Mutating a nanobody against a Shewanella plasmid stabilization protein

The target was a plasmid stabilization system protein from Shewanella, or possibly one domain of it. Its binding site spanned helices and a strand, mixing acidic side chains with hydrophobic ones.

Target sequence: MSVVKLEYTKTFEDTVNSAISHYSQWNEEIAVIERIEAVIDAFEVSVMQNPLSHSLCQELVELGVTQVRHAIKEDFRILYEVSYVSGEVLITVLLFLSQRQSIQNQLINHCLVYK

Starting nanobody sequence: EVQLLESGGGLVQAGDSLRLSCAASGRTDSVKAMGWFRQAPGKEREFVAAIKLSSGVTYYADSVKGRFTISRDNAKNTVYLQMNSLKPEDTAIYYCAAGRRLYFLENDEASGYDYWGQGTQVTVSS

Here is the predicted structure of the unmutated complex.
Amino acid sequence: MSVVKLEYTKTFEDTVNSAISHYSQWNEEIAVIERIEAVIDAFEVSVMQNPLSHSLCQELVELGVTQVRHAIKEDFRILYEVSYVSGEVLITVLLFLSQRQSIQNQLINHCLVYK
Amino acid sequence: EVQLLESGGGLVQAGDSLRLSCAASGRTDSVKAMGWFRQAPGKEREFVAAIKLSSGVTYYADSVKGRFTISRDNAKNTVYLQMNSLKPEDTAIYYCAAGRRLYFLENDEASGYDYWGQGTQVTVSS
């Protein structure tokens, strides 16, 4: 049986923290955290059951990046990729974005830092 | 209120295995993560492993990766820590912890967990 593992990048953690800080300017921090955690929990449940359950991120495909998938939950988008290491499935979670953010601009800013 | 009951500790020899259990009772619907910490005499409590109950995502301290496995049984509100290839340096009191928050988003140390068990002693003799 294949084992599914999930890892978060530093960039993902930074973008989650940025989202919390941003929305806490106008909302109770606890409520912002609970909403974001619910989105992340729902994402984790779906990809741990089926890593390929979300489509490729078309914006990235147009830039020649064909391995990144995106899960859309509420007003947020989670970018991730799936790889295979020693017979195991590894989910690498890359970015946490609002749906209103430019994916191209965010990828430029974070992909250069990500490496 | 959530109460945690640990079991499975004991005295073993280096190379042996042990399985710890932690059963949660009370208002367990609010618990999102459970995990294990340990504290050796004269040392600070350190993180061992954690699991998110809804997704099954796990986290391990580097010192136990590949030897310890955390797992869950949500129907029983119980998590397990399978400890293989035990070493004398694994000797400690092992504490079960449960939290209402996502562990990694708070730079989780012990402060990220809301509920704690009484601890169970694990002693690994050479």

All structures were computed rather than measured, so every binding effect was a prediction. Numbering ran sequentially along each chain, without an antibody scheme. Each step mutated the binder in its CDR loops and was compared with the baseline, the best design so far.

The first step changed serine 55 to histidine and glycine 56 to threonine in CDR2. Ser55 had hydrogen-bonded to target Glu44 and rested against Val45, while Gly56 grazed target Met48. The variant lost much of its predicted affinity. It had no reliable pose, perhaps because larger side chains crowded this turn.

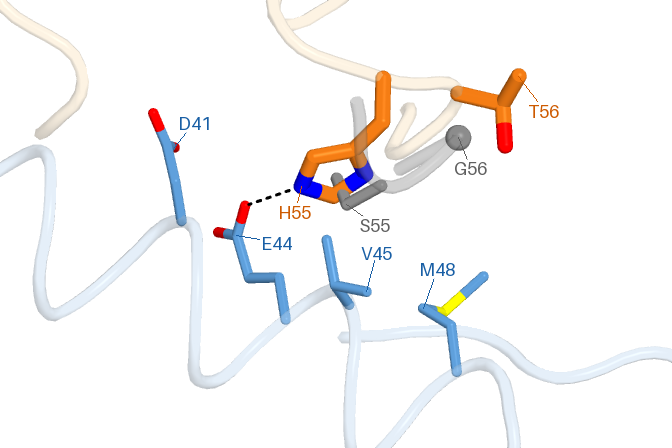
Serine 55 to histidine and glycine 56 to threonine (old side chains gray, new orange), with target Glu44, Val45 and Met48 in blue. These views use one predicted model apiece and draw its polar contacts as dashes; only those that persist from model to model count as bonds in the text.

Next, lysine 32 went to phenylalanine in CDR1, where it had made no lasting target contact. This was a large predicted loss for binding. No dependable pose emerged, and the contacts did not explain why.

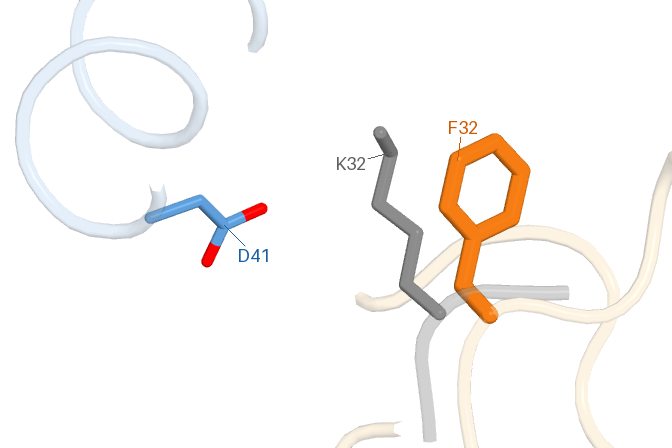
Lysine 32 to phenylalanine, with target Asp41.

Valine 57 to arginine replaced a CDR2 residue nestled against target Leu6, Glu44 and Met48. The mutation strongly disfavored modeled binding. The binder could not be placed reliably; a long, charged side chain probably suited this largely hydrophobic spot poorly.

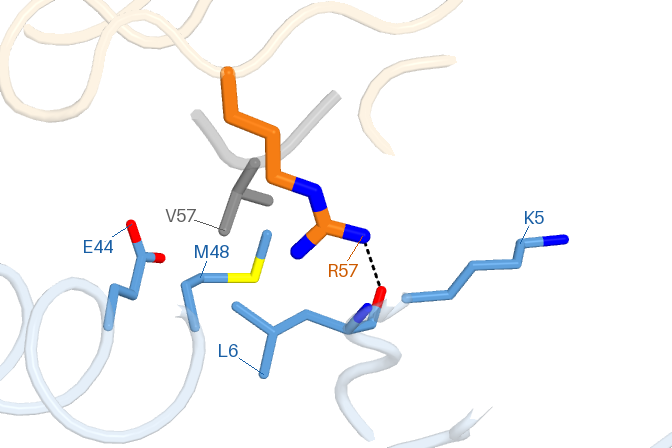
Valine 57 to arginine, with target Leu6, Glu44 and Met48.

In CDR3, arginine 101 went to phenylalanine and phenylalanine 104 to tyrosine. Arg101 had formed a salt bridge with target Glu37, and Phe104 lay against target Tyr8 and Ile40. Predicted binding strength shrank sharply. The pose was uncertain, and either the lost charge or the added hydroxyl could have been responsible.

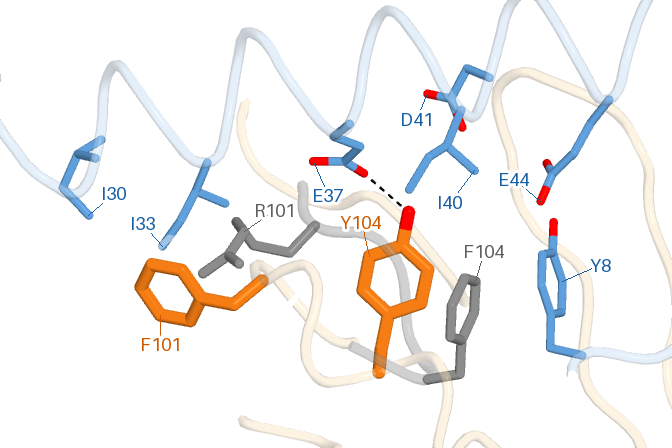
Arginine 101 to phenylalanine and phenylalanine 104 to tyrosine, with target Tyr8, Glu37 and Ile40.

Serine 54 to phenylalanine altered a CDR2 residue that brushed target Asp41 and Val45. It was a large downgrade to predicted binding. No convincing pose remained, possibly because a bulky ring offered the nearby acid no polar partner.

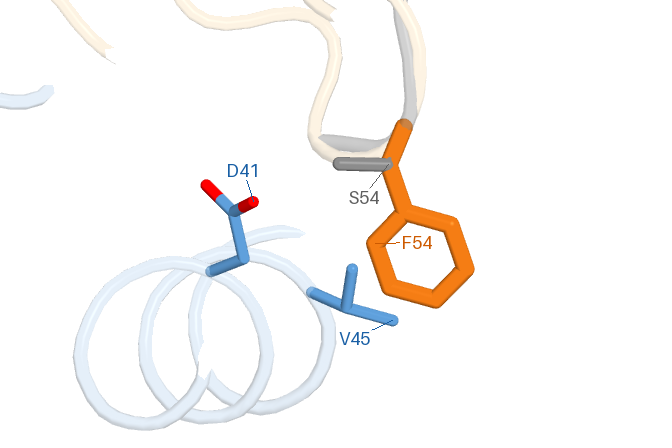
Serine 54 to phenylalanine, overlaid on the earlier pose, with target Asp41 and Val45.

Serine 55 to aspartate revisited the hydrogen-bond partner of target Glu44. This variant lost predicted affinity heavily. Its placement was unresolved, though repulsion between the new acid and target Glu44 was a plausible cause.

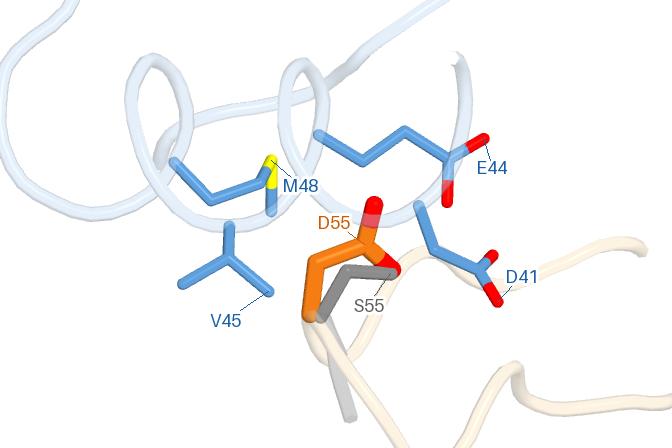
Serine 55 to aspartate, overlaid on the earlier pose, with target Asp41 and Glu44.

Serine 54 to arginine came with glutamate 106 to tyrosine. Ser54 had skimmed target Asp41 and Val45, while Glu106 in CDR3 had no regular partner. The pair was a predicted gain for binding and became the baseline. Arg54 formed a salt bridge with target Asp41 and leaned on Val45, Tyr106 grazed target Tyr8 and Glu13, and binder Phe104 now reached target Ile36. Adding a positive charge and removing a negative one probably suited the acidic site, but neither mutation could be credited alone.

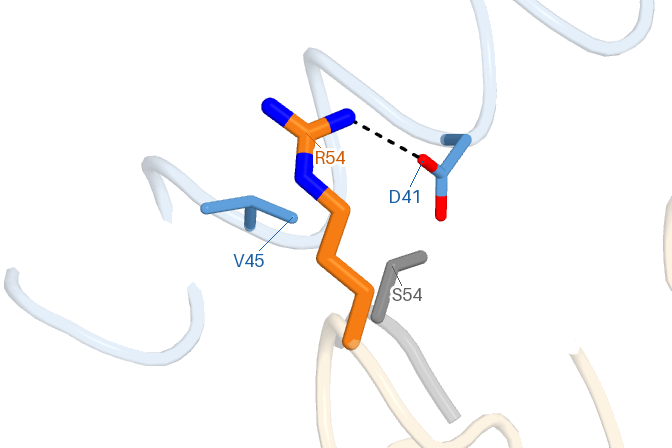
Serine 54 to arginine, with target Asp41 and Val45.

Serine 55 then went to glycine and leucine 105 to isoleucine. Ser55 had engaged target Glu44 and Val45, and Leu105 in CDR3 lay against target Tyr8, Phe12 and Glu13. Together they strongly disfavored predicted binding. With no trustworthy pose, the missing hydroxyl and the altered branching both remained possible causes.

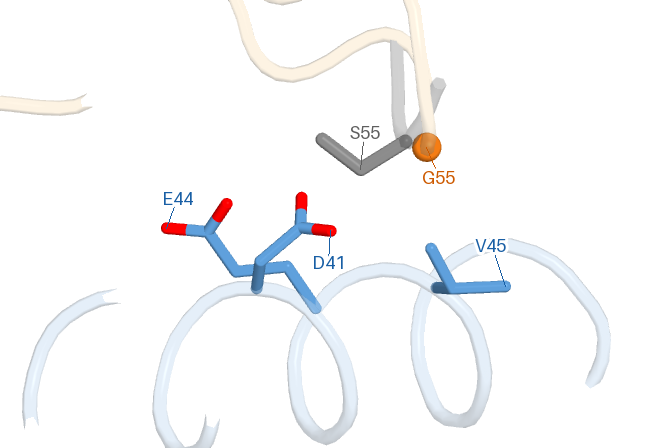
Serine 55 to glycine, overlaid on the earlier pose, with target Glu44 and Val45.

Phenylalanine 104 to methionine accompanied leucine 105 to phenylalanine. In this baseline, Phe104 covered target Val16, Ile20, Ile33, Ile36, Glu37 and Ile40, while Leu105 met target Tyr8, Phe12 and Glu13. Predicted binding strength roughly persisted, and the baseline stayed. Met104 gave up target Val16 and Ile40, while Phe105 picked up that valine, suggesting an even trade of hydrophobic packing.

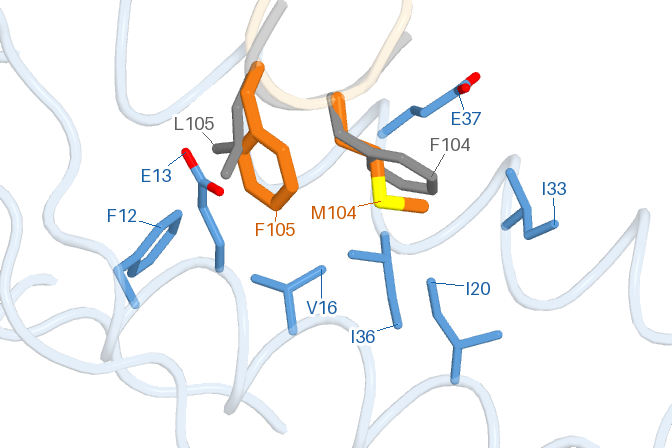
Phenylalanine 104 to methionine and leucine 105 to phenylalanine, with target Phe12, Val16 and Ile20.

Asparagine 107 to arginine changed a CDR3 residue without a stable target contact. It was an upgrade to predicted binding and was carried forward. Arg107 formed a salt bridge with target Glu13, the likely source of the gain, although the pose also shifted. Binder Lys52 gained a bridge to target Asp41, and binder Tyr59 met target Tyr8 and hydrogen-bonded to Glu44. In exchange, the binder lost the Arg54 and Arg101 salt bridges and the Ser55 hydrogen bond.

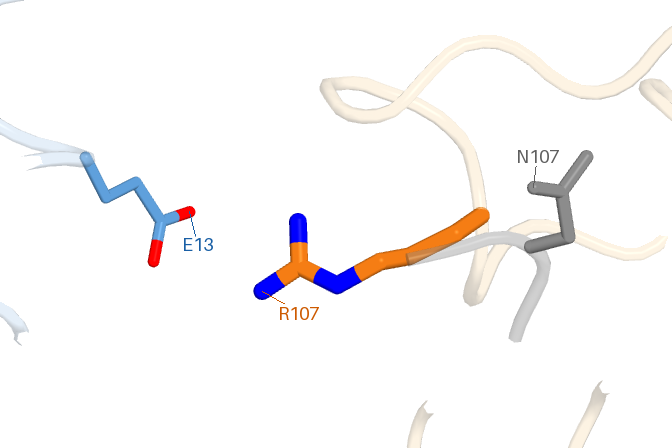
Asparagine 107 to arginine, with target Glu13.

Next came phenylalanine 104 to tryptophan and arginine 107 to tyrosine. Phe104 now sat against target Tyr8, Phe12, Glu13 and Ile40, its backbone hydrogen-bonded to Glu37, while Arg107 paired with target Glu13. The variant lost a great deal of predicted affinity. Trp104 reached target Val16 but lost Ile40 and the backbone bond, and Tyr107 found no steady partner. Binder Leu105 also left target Val16 and Ile20. Extra bulk and lost charge may both have contributed.

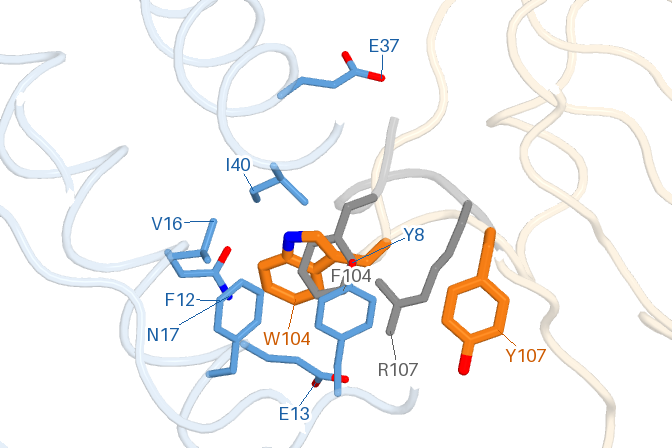
Phenylalanine 104 to tryptophan and arginine 107 to tyrosine, with target Glu13, Val16 and Ile40.

Tyrosine 103 to lysine was paired with phenylalanine 104 to tyrosine. Tyr103 had rested on target Ile33 and Glu37, and Phe104 on the patch around target Phe12. This was a large loss for computed binding. Lys103 only brushed target Glu37, and Tyr104 lost target Glu13 and its backbone bond. A positive charge apparently did not make up for the disturbed packing.

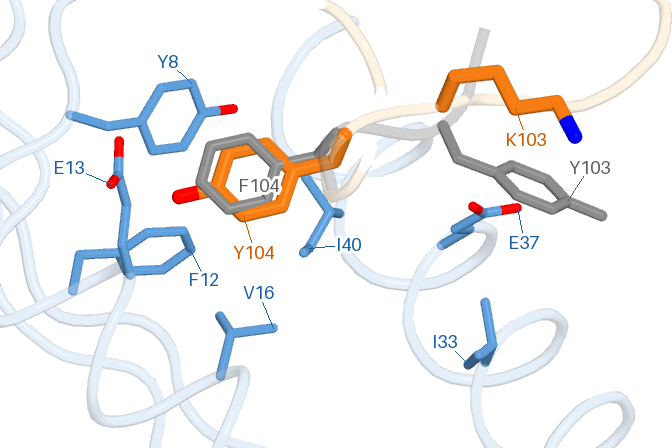
Tyrosine 103 to lysine and phenylalanine 104 to tyrosine, with target Phe12, Ile33 and Glu37.

Tyrosine 103 then went to phenylalanine and arginine 107 back to asparagine, replacing partners of target Ile33, Glu37 and Glu13. The combination strongly disfavored modeled binding. Phe103 barely reached target Glu37, Asn107 had no lasting contact, and the polar contacts elsewhere reverted to their earlier pattern. This suggested that Arg107 had supported the shifted pose, though the missing hydroxyl might also have mattered.

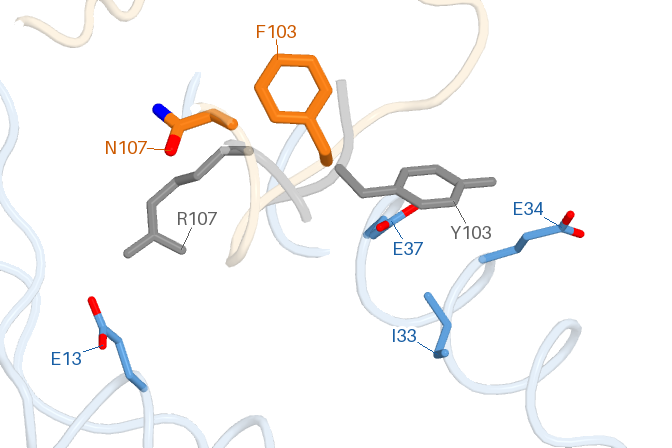
Tyrosine 103 to phenylalanine and arginine 107 to asparagine, with target Glu13, Ile33 and Glu37.

Glycine 56 to proline came with phenylalanine 104 to tyrosine. Gly56 had grazed target Met48, while Phe104 spanned target Tyr8, Phe12, Glu13 and Ile40. Predicted binding strength shrank greatly. Pro56 settled on target Val45 and Met48, but the pose moved and its CDR2 neighbors lost those contacts. Tyr104 kept only target Phe12 and Ile40. Either a stiffened turn or the added hydroxyl could have displaced the loops.

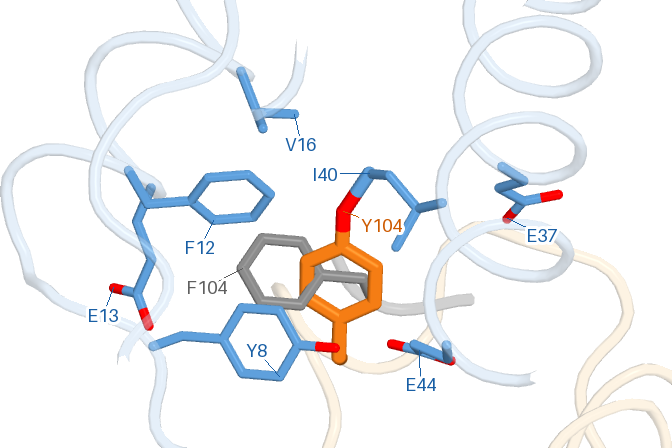
Phenylalanine 104 to tyrosine, with target Tyr8, Phe12 and Ile40.

Phenylalanine 104 to leucine was combined with leucine 105 to phenylalanine. Phe104 had occupied that same patch and Leu105 touched target Val16 and Ile20, with both backbones bonded to target Glu37. The pair was a downgrade to predicted binding. Leu104 kept only target Tyr8 and Phe12, and Phe105 met target Glu13, Val16 and Asn17. Both backbone bonds and the binder's Arg107 salt bridge disappeared, which probably explained the decline.

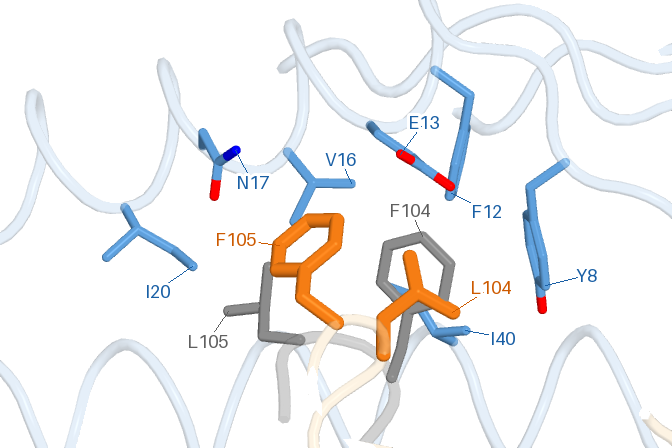
Phenylalanine 104 to leucine and leucine 105 to phenylalanine, with target Tyr8, Phe12 and Val16.

Valine 57 went to serine and tyrosine 106 to threonine. Val57 had contacted target Leu6, Glu44 and Met48, while Tyr106 skimmed target Ile33. The variant lost much of its expected affinity. Ser57 hydrogen-bonded to target Glu44 but left Leu6 and Met48, and Thr106 had no consistent contact. Together with the earlier arginine result, this suggested that position 57 needed compact hydrophobic packing.

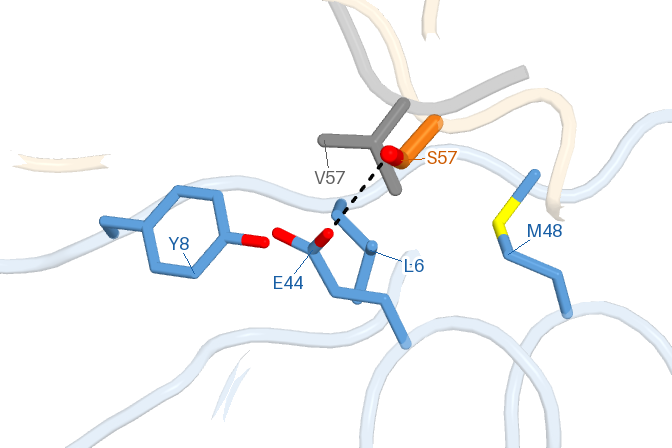
Valine 57 to serine, with target Leu6, Glu44 and Met48.

Arginine 107 to valine changed only the salt-bridge partner of target Glu13. It was a predicted loss for binding. Val107 made no steady contact, and binder Leu105 slipped off target Ile20. Like asparagine and tyrosine, valine lacked the charge that seemed to anchor this end of CDR3.

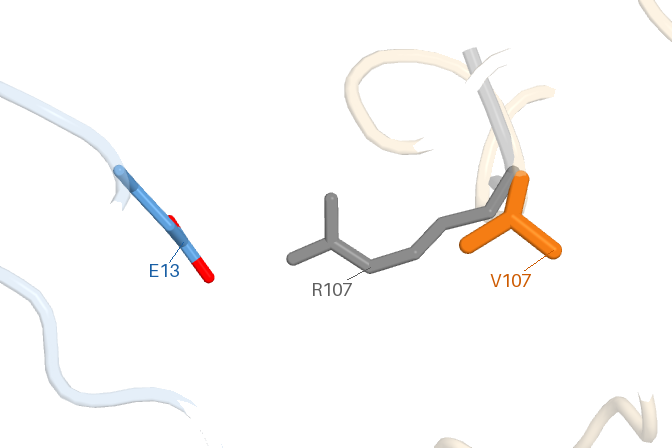
Arginine 107 to valine, with target Glu13.

The best design carried serine 54 to arginine, glutamate 106 to tyrosine and asparagine 107 to arginine. It was predicted to bind far better than the start, with moderate confidence in its interface.

Final sequence: EVQLLESGGGLVQAGDSLRLSCAASGRTDSVKAMGWFRQAPGKEREFVAAIKLRSGVTYYADSVKGRFTISRDNAKNTVYLQMNSLKPEDTAIYYCAAGRRLYFLYRDEASGYDYWGQGTQVTVSS

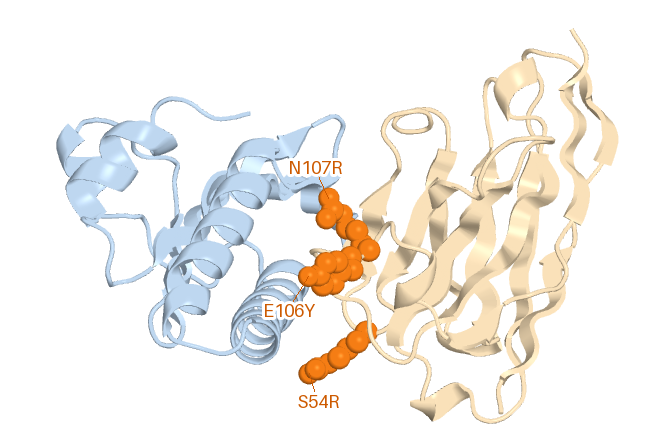
The final complex, with the target pale blue, the binder pale orange and the mutated side chains as orange spheres.

Overall, the predictions favored positive charges facing the target's acids: binder Lys52 at target Asp41 and Glu44, and binder Arg107 at target Glu13. In CDR2 they favored a small, polar Ser55 and a compact, hydrophobic Val57, with Tyr59 hydrogen-bonding to target Glu44. In CDR3, aromatic Tyr103 and Phe104 and aliphatic Leu105 covered the target's hydrophobic surface. Binder Arg54 and Tyr106 were supported only as a pair.

The predictions argued against phenylalanine at binder position 32 or 54, aspartate at 55, arginine at 57 and uncharged residues at 107. Tyrosine and tryptophan at 104 also fared poorly, though always alongside another mutation.